# Nanobody design against a Thermofilum DUF3211 protein

A leucine on one of the target's strands offers a binder both a hydrophobic side chain to pack against and a backbone to pair with. The target is a DUF3211 domain-containing protein from Thermofilum sp., and the binder is a 118-residue nanobody. All structures and binding outcomes here come from computation, and none has been measured at the bench.

Target sequence: MQNFRLANPEALVDIYRRVAQEAAPAKNVSRGGADLRKLDEAGSNLELVITYVYKPGRFAKEKTVVAVVPVKRAENGVFVGEVGATVIRVLSMKKGNLEEEWSGSLEEAKAQLPEVVGAFEADMEALTKTLSKRS

Starting nanobody: QVQLVQSGGGLVQAGGSLRLSCAASVRIFSLLSMGWYRQAPGKQRELVADITGDGRANYADSGKGRFTISRDNAKNTVYLQMNRLKPEDTAVYYCHARLPYNPNLHAWGQGTQVTVSS

A model of the two together, with the target as the first chain:
């Protein structure tokens, strides 16, 4: 899984949204949106947060799956999305409260949530291609 | 499990101030939009203020100009500063967390009584 690179991280969510709109449908998976979070005052440590809705069968409960991709400023000033370092979190409601049902690395999530990870990997591949054409 | 633990509140004279705090016991705090709601006896729970993960605040008319919401992502805590309190502000105040793009995923705090005496 290749990293993506961009100079201006403020454009990242809009570029991702365009990629997601043009993506082929993924079985049992809907795309729920994305956000970019700043983890420090300097804006050197960011996270691209992508939300998927996963329903593995018509009788299964929906699950919300959040992919958190680290996006860090390198010494040359370019931001690098470390796709292989993505953390996958599964969130649900239990007794009226939000619960983190499961979390893991991208590799661990591939075994547990293959359809969601497949959609995520396709989205990241498309994002990487789009960003390399722009830089 | 997401737990929101509230503190602050109590009895205060009209014109006084209180600061409510809500600490979240979750690693995903910075993903969450946080808010304060209140419920007076016999009334429906109503929004007072909310704040996005990156700090954009929104206020209901009832407290606009008097109340300030803020968050400290390092401490996993959201605050409501309430100034120039009125007897009409008397209610149970609830901290609320939700995930953006999926409003069905949310959590509530236990509630804190605020009583403003005339």
């Amino acid at each position: 899984m290749q990293n993506f690179r961009l100079a201006n991280p403020e454009a990242l969510v809009d570029i991702y949204r365009r990629v997601a709109q043009e993506a082929a449908p993924a079985k049992n998976v809907s795309r729920g949106g994305a956000d970019l979070r700043k983890l420090d005052e300097a804006g050197s440590n960011l996270e691209l947060v992508i939300t998927y809705v996963y329903k593995p069968g018509r009788f299964a409960k929906e699950k919300t799956v959040v992919a958190v991709v680290p996006v860090k400023r390198a010494e040359n000033g370019v931001f690098v999305g470390e796709v292989g370092a993505t953390v996958i979190r599964v969130l649900s409601m239990k007794k009226g409260n939000l619960e983190e049902e499961w979390s893991g690395s991208l590799e661990e999530a591939k075994a547990q949530l293959p359809e969601v990870v497949g959609a995520f990997e396709a989205d990241m591949e498309a994002l990487t291609k789009t960003l390399s054409k722009r830089s | 499990q997401v737990q929101l633990v509230q503190s602050g509140g109590g009895l205060v004279q009209a014109g006084g101030s209180l600061r409510l705090s809500c600490a979240a016991s979750v690693r995903i705090f910075s993903l969450l939009s946080m808010g304060w709601y209140r419920q007076a006896p016999g009334k429906q729970r109503e929004l007072v203020a909310d704040i996005t993960g990156d700090g954009r605040a929104n206020y209901a008319d009832s407290g606009k100009g008097r109340f300030t919401i803020s968050r400290d992502n390092a401490k996993n805590t959201v605050y409501l500063q309430m100034n120039r309190l009125k007897p009409e502000d008397t209610a149970v105040y609830y901290c609320h967390a939700r995930l953006p793009y999926n409003p069905n995923l949310h959590a509530w705090g236990q509630g804190t009584q605020v009583t403003v005496s005339s």

Numbering runs sequentially along each chain, with no antibody scheme. The leucine is target L98, whose backbone initially pairs with binder V2 and H106. CDR1 meets target R37, V49, R89 and L91, while CDR3 extends from target G33 and A34 across T64 to M93 and L98. Each step mutates the template, meaning the best design so far.

## 1. L105N

L105N in CDR3 is computed to be unfavorable. The leucine sits against target T64, L91, S92, M93 and L98, whereas the asparagine variant cannot be placed reliably. A polar amide probably suits this largely hydrophobic patch poorly.

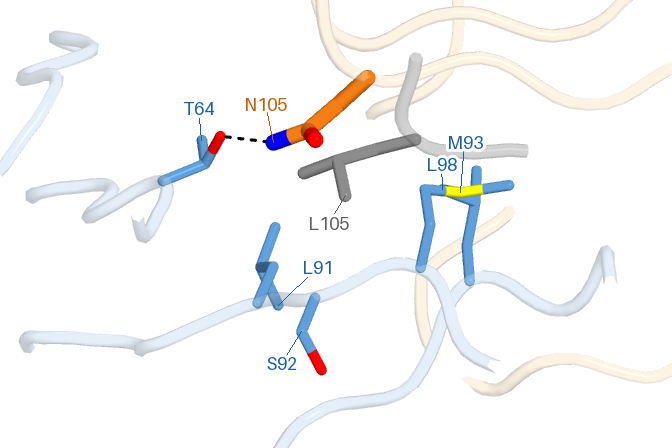
L105N beside target T64, L91, M93 and L98, with the old side chain gray, the new one orange and target residues blue. In every panel, a dashed line is a polar contact in that particular model; the text counts only contacts that most of the models share.

## 2. A107N

With A107N in CDR3, the nanobody is less likely to bind, by the model. Alanine only grazes target N97 and L98, and the variant's position is uncertain, so the contacts leave the loss unexplained.

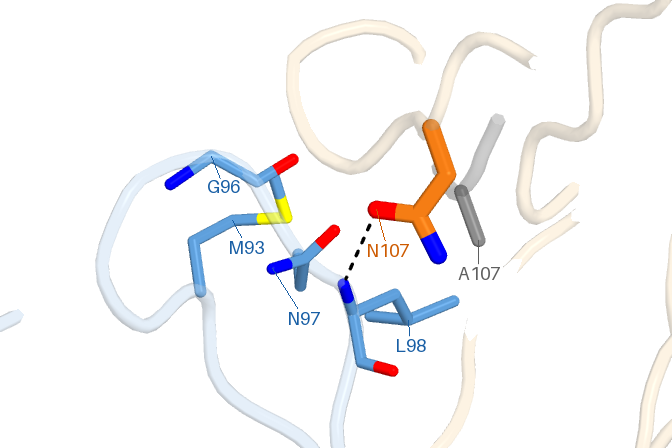
A107N near target M93, G96, N97 and L98.

## 3. P100K and H106G

The CDR3 pair P100K and H106G is computed to be unfavorable. P100 has no lasting target contact, while H106 pairs with the backbone of target L98. No dependable pose emerges for the variant. Removing proline and adding glycine could both loosen the loop, but their effects are not separated.

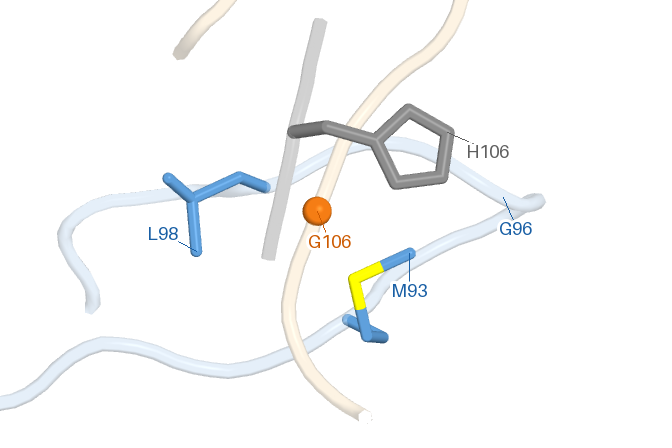
H106G near target M93, G96 and L98.

## 4. I28H

I28H in CDR1 makes binding less likely, by the model. Isoleucine rests on target R89 and L91, and the histidine variant finds no clear placement. A polar ring may be a poor substitute for branched hydrocarbon here.

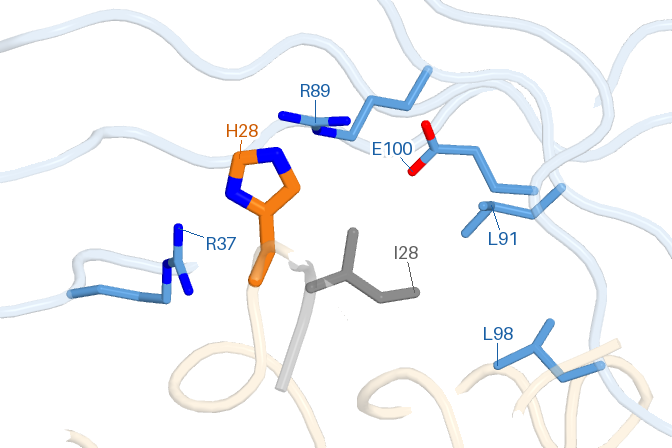
I28H, overlaid on the template's pose, with target R89, L91 and L98.

## 5. L32G

L32G in CDR1 is computed to be about neutral, and the template keeps leucine. A faint contact with target L98 disappears and the pose shifts. Hydrogen bonds from binder V2, S30 and N102 to target L98, R37 and T64, respectively, are lost. A new one from the backbone of binder W108 to target N97 may partly compensate.

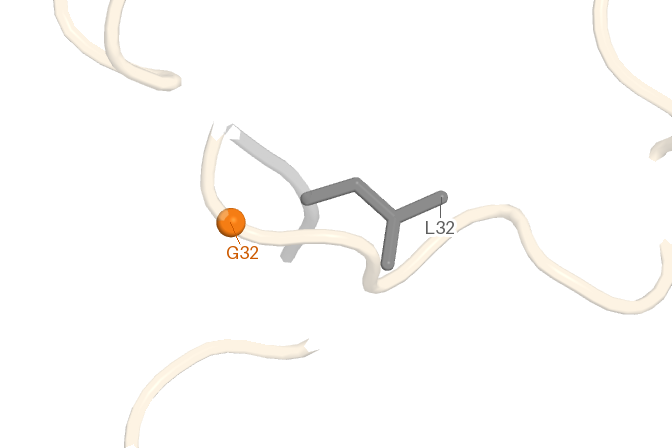
L32G, with the old binder overlaid on the new pose.

## 6. N104S

By the model, N104S in CDR3 leaves binding about as likely, and it is not retained. Either residue only brushes target M93, suggesting a peripheral position. Binder Q1 gains packing against target E99 without evident benefit.

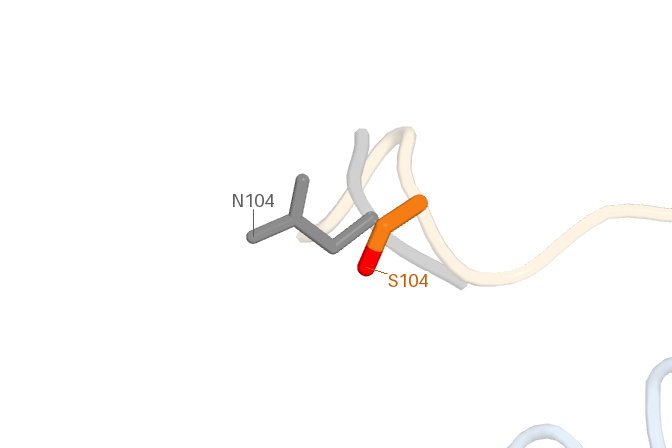
N104S, with no target residue near enough to draw.

## 7. Y101H

Y101H in CDR3 is computed to be favorable and enters the template. Tyrosine hydrogen-bonds to target R17 and the A34 backbone while packing against G33 and A34. Histidine gives up R17, keeps the rest, and adds hydrogen bonds to target D35 and the G32 backbone, plus packing against G32, D35 and T51. Its smaller ring, able to donate and accept hydrogen bonds, seems to fit this polar stretch more closely. Binder L32 also settles against target L98.

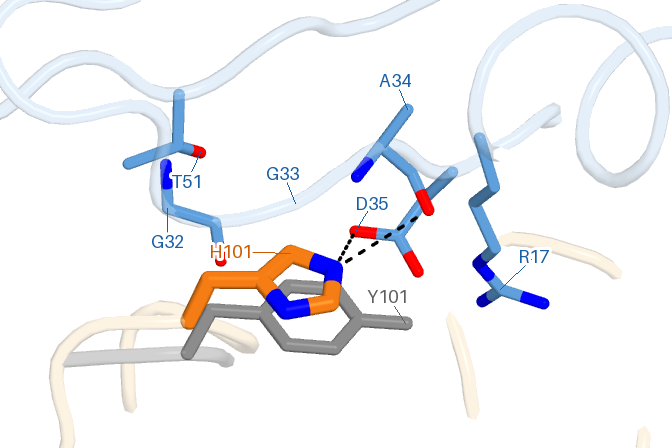
Y101H among target R17, G32, G33, A34, D35 and T51.

## 8. I28R

The I28R variant is far less likely to bind, by the model. In this template, isoleucine contacts target R89, L91 and L98; with arginine, the complex has no convincing arrangement. Positive charge beside target R89 and the leucines is a plausible cause.

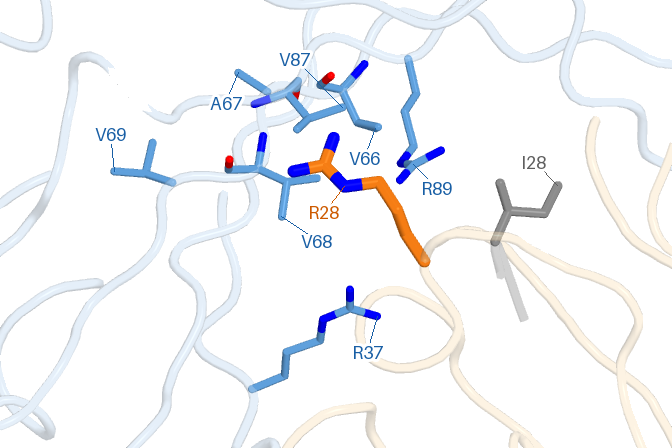
I28R, overlaid on the template's pose, with target R37, V66, V68 and R89.

## 9. I28Y

I28Y is computed to be unfavorable. Tyrosine still lies against target R89 and L91 but trades L98 for E100, and binder H101 loses its hydrogen bond and packing with target A34. The larger ring may disturb the seating of the wider interface.

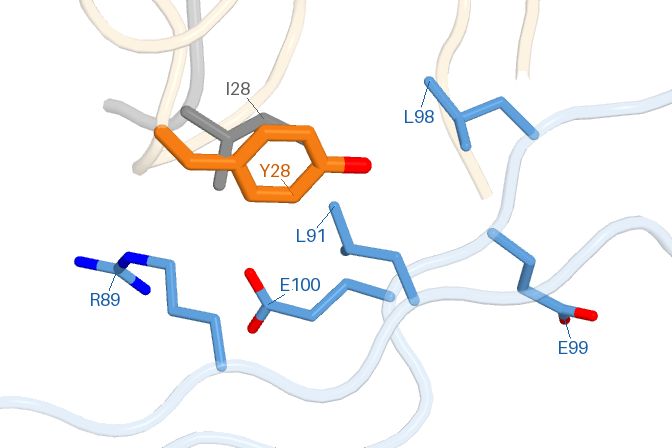
I28Y beside target R89, L91, L98 and E100.

## 10. L32I and L99W

Together, L32I in CDR1 and L99W in CDR3 make binding less likely, by the model. Residue 32 draws back from target L98. At 99, tryptophan keeps target V66 and L91 but exchanges T64 packing for a hydrogen bond to T51. The backbone bonds from binder S30 to target R37 and binder H106 to target L98 also go. These losses may outweigh the new bond, though neither mutation can be blamed alone.

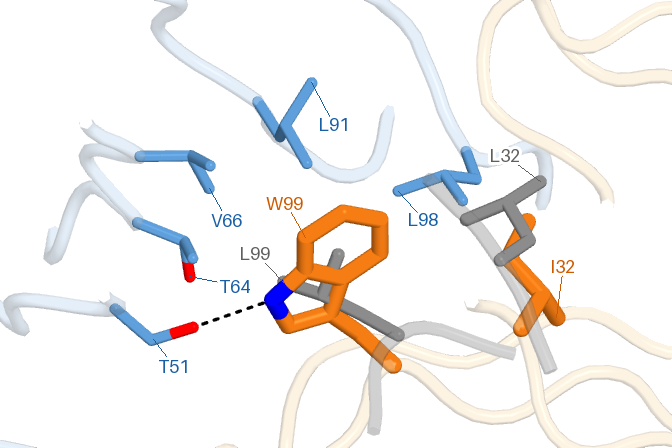
L99W and L32I with target T51, T64, V66, L91 and L98.

## 11. G53L

With G53L in CDR2, the nanobody is more likely to bind, by the model, and becomes the template. Glycine scarcely reaches target R37 and K38, whereas leucine packs against D35. The added side chain probably fills unused space, enough to offset binder L31 losing its packing with target R37.

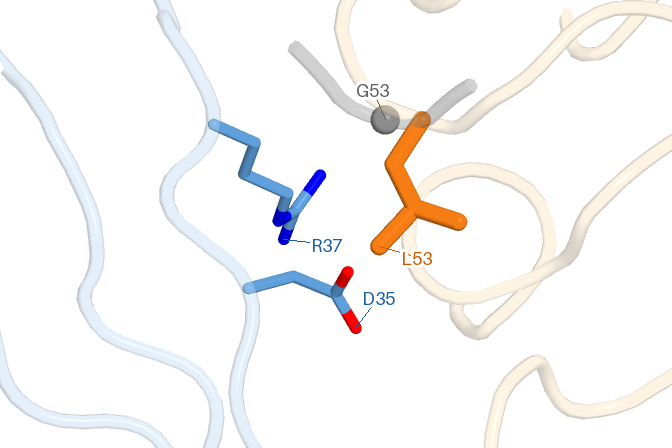
G53L beside target D35 and R37.

## 12. L31N and L53W

Combining L31N in CDR1 with L53W in CDR2 is computed to be strongly unfavorable. In the template, L31 covers target V49 and V68 and L53 meets target D35; the variant has no reliable pose. An amide facing the valines, an oversized ring at 53, or both could be responsible.

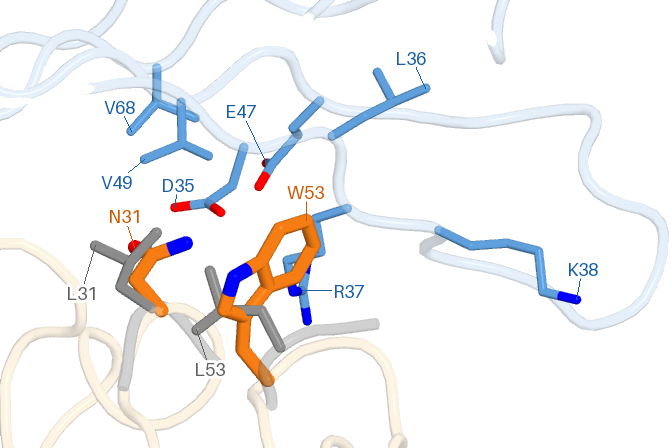
L31N and L53W with target D35, R37, V49 and V68.

## 13. H101W

H101W leaves the nanobody far less likely to bind, by the model. Histidine bonds to target D35 and the G32 and A34 backbone, while the tryptophan variant cannot be confidently positioned. As tyrosine also trails histidine, the site appears to prefer a compact polar ring.

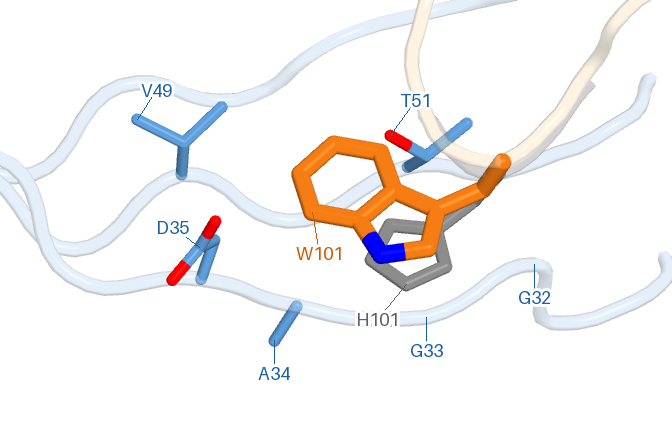
H101W among target G32, A34, D35 and T51.

## 14. P100R

P100R is computed to make little difference, so proline stays. Arginine turns a glancing contact with target D35 into a salt bridge. At target R37, binder L31 regains packing while binder S30 loses its backbone hydrogen bond. The gains and losses may simply cancel.

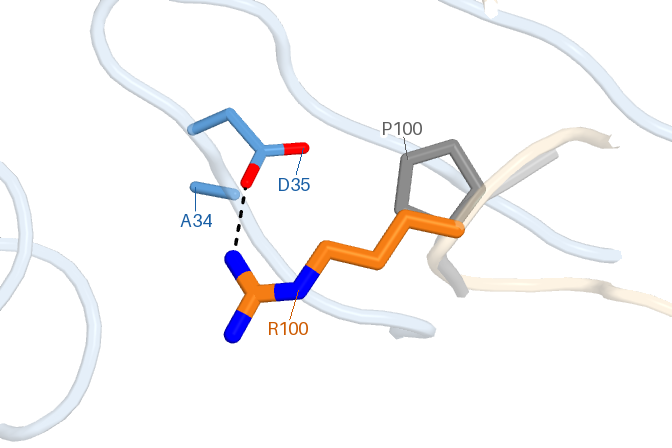
P100R beside target A34 and D35.

## 15. A107W

A107W is computed to be highly unfavorable. Tryptophan packs against target L98, which alanine only skims, and binder N102 gains a hydrogen bond to target E62. However, binder L31, L32 and L105 lose their packing with target V49, L98 and T64, respectively. The bulky ring seems to win its contact by displacing others.

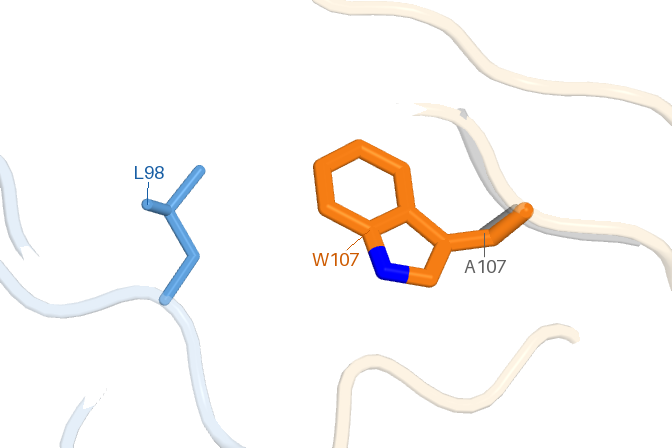
A107W beside target L98, with the old binder overlaid on the new pose.

## 16. L31V and A107L

With L31V and A107L, binding is about as likely, by the model, and the template stands. Valine keeps target V49 but loses V68, while L107 packs against target L98. Binder S30 trades a hydrogen bond to target R37 for packing, and binder L105 loses target S92. Binder L53 gains target V49, and binder D54 pairs with the target L36 backbone. Both mutations may be tolerated, or one may offset the other.

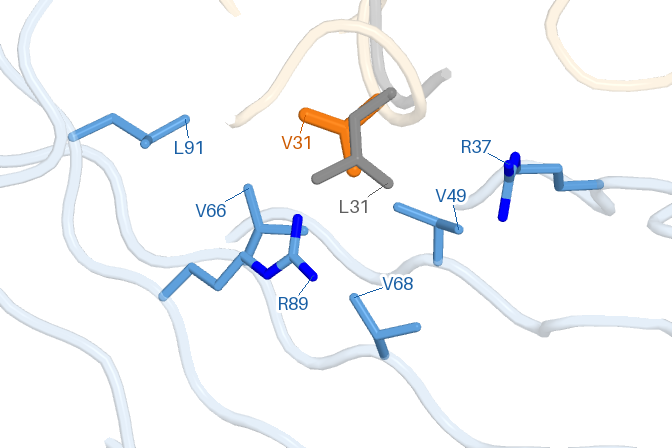
L31V near target R37, V49, V66 and V68.

## 17. D54N and H106Q

D54N in CDR2 with H106Q in CDR3 is computed to be favorable, and both join the template. Residue 54 still grazes target L36 and now R37 too. Q106 loses the backbone pairing with target L98 and only brushes M93 and G96, while binder L105 loses target S92. These contacts do not explain the gain. Removing a negative charge near target D35 might help, but neither mutation is tested alone.

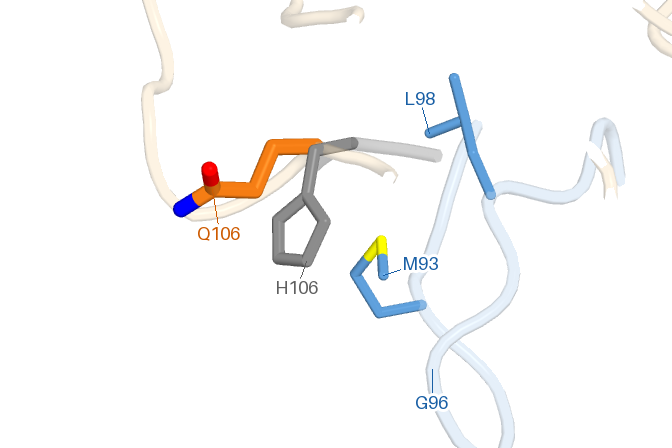
H106Q near target M93, G96 and L98.

## 18. I28L and N104G

By the model, I28L with N104G makes binding far less likely. Residue 28 keeps target L91 but leaves L98 for R89 and E100, resembling the tyrosine of step 9. Residue 104 still skims target M93 but no longer E62. Altered branching at 28 or a looser CDR3 could account for the drop.

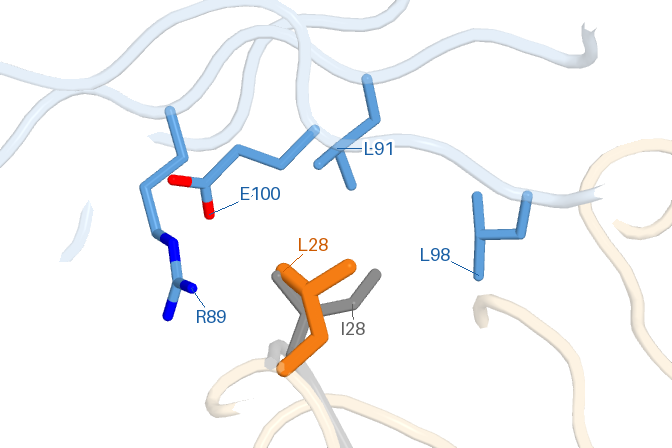
I28L beside target R89, L91, L98 and E100.

## The resulting design

The best design is the template from step 17, carrying G53L, D54N, Y101H and H106Q. By the model, it is far more likely to bind than the starting nanobody, and its interface is predicted with moderate confidence.

Final nanobody: QVQLVQSGGGLVQAGGSLRLSCAASVRIFSLLSMGWYRQAPGKQRELVADITLNGRANYADSGKGRFTISRDNAKNTVYLQMNRLKPEDTAVYYCHARLPHNPNLQAWGQGTQVTVSS

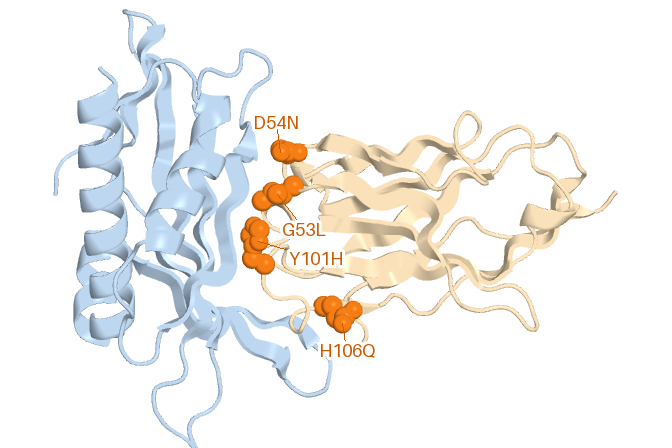
The final complex, with the target pale blue, the binder pale orange and side chains that differ from the start as orange spheres.

## What this target wants

The predictions favor aliphatic side chains across the target's hydrophobic strands. Binder I28, L99 and L105 gather around target L91, with I28 and L105 also joining binder L32 at target L98. Binder L31 covers target V49. Isoleucine is preferred at 28, where histidine, tyrosine and especially arginine fare worse, whereas position 32 tolerates glycine with a shifted pose.

Along target G32 to R37, the predictions favor histidine at binder 101 for hydrogen bonding and leucine at 53 for packing. Binder N54 and Q106 are supported only as a pair. Further polar links in the final model join binder Q1, Q3, R27, S30 and N102 to target N97, L98, E100, R37 and T64, respectively, though no step mutates these positions.

The predictions argue against asparagine at binder 105 or 107 and, more strongly, tryptophan at 101 or 107. They favor additions that preserve most of the existing packing, since a new salt bridge or aromatic contact alone does not ensure better predicted binding.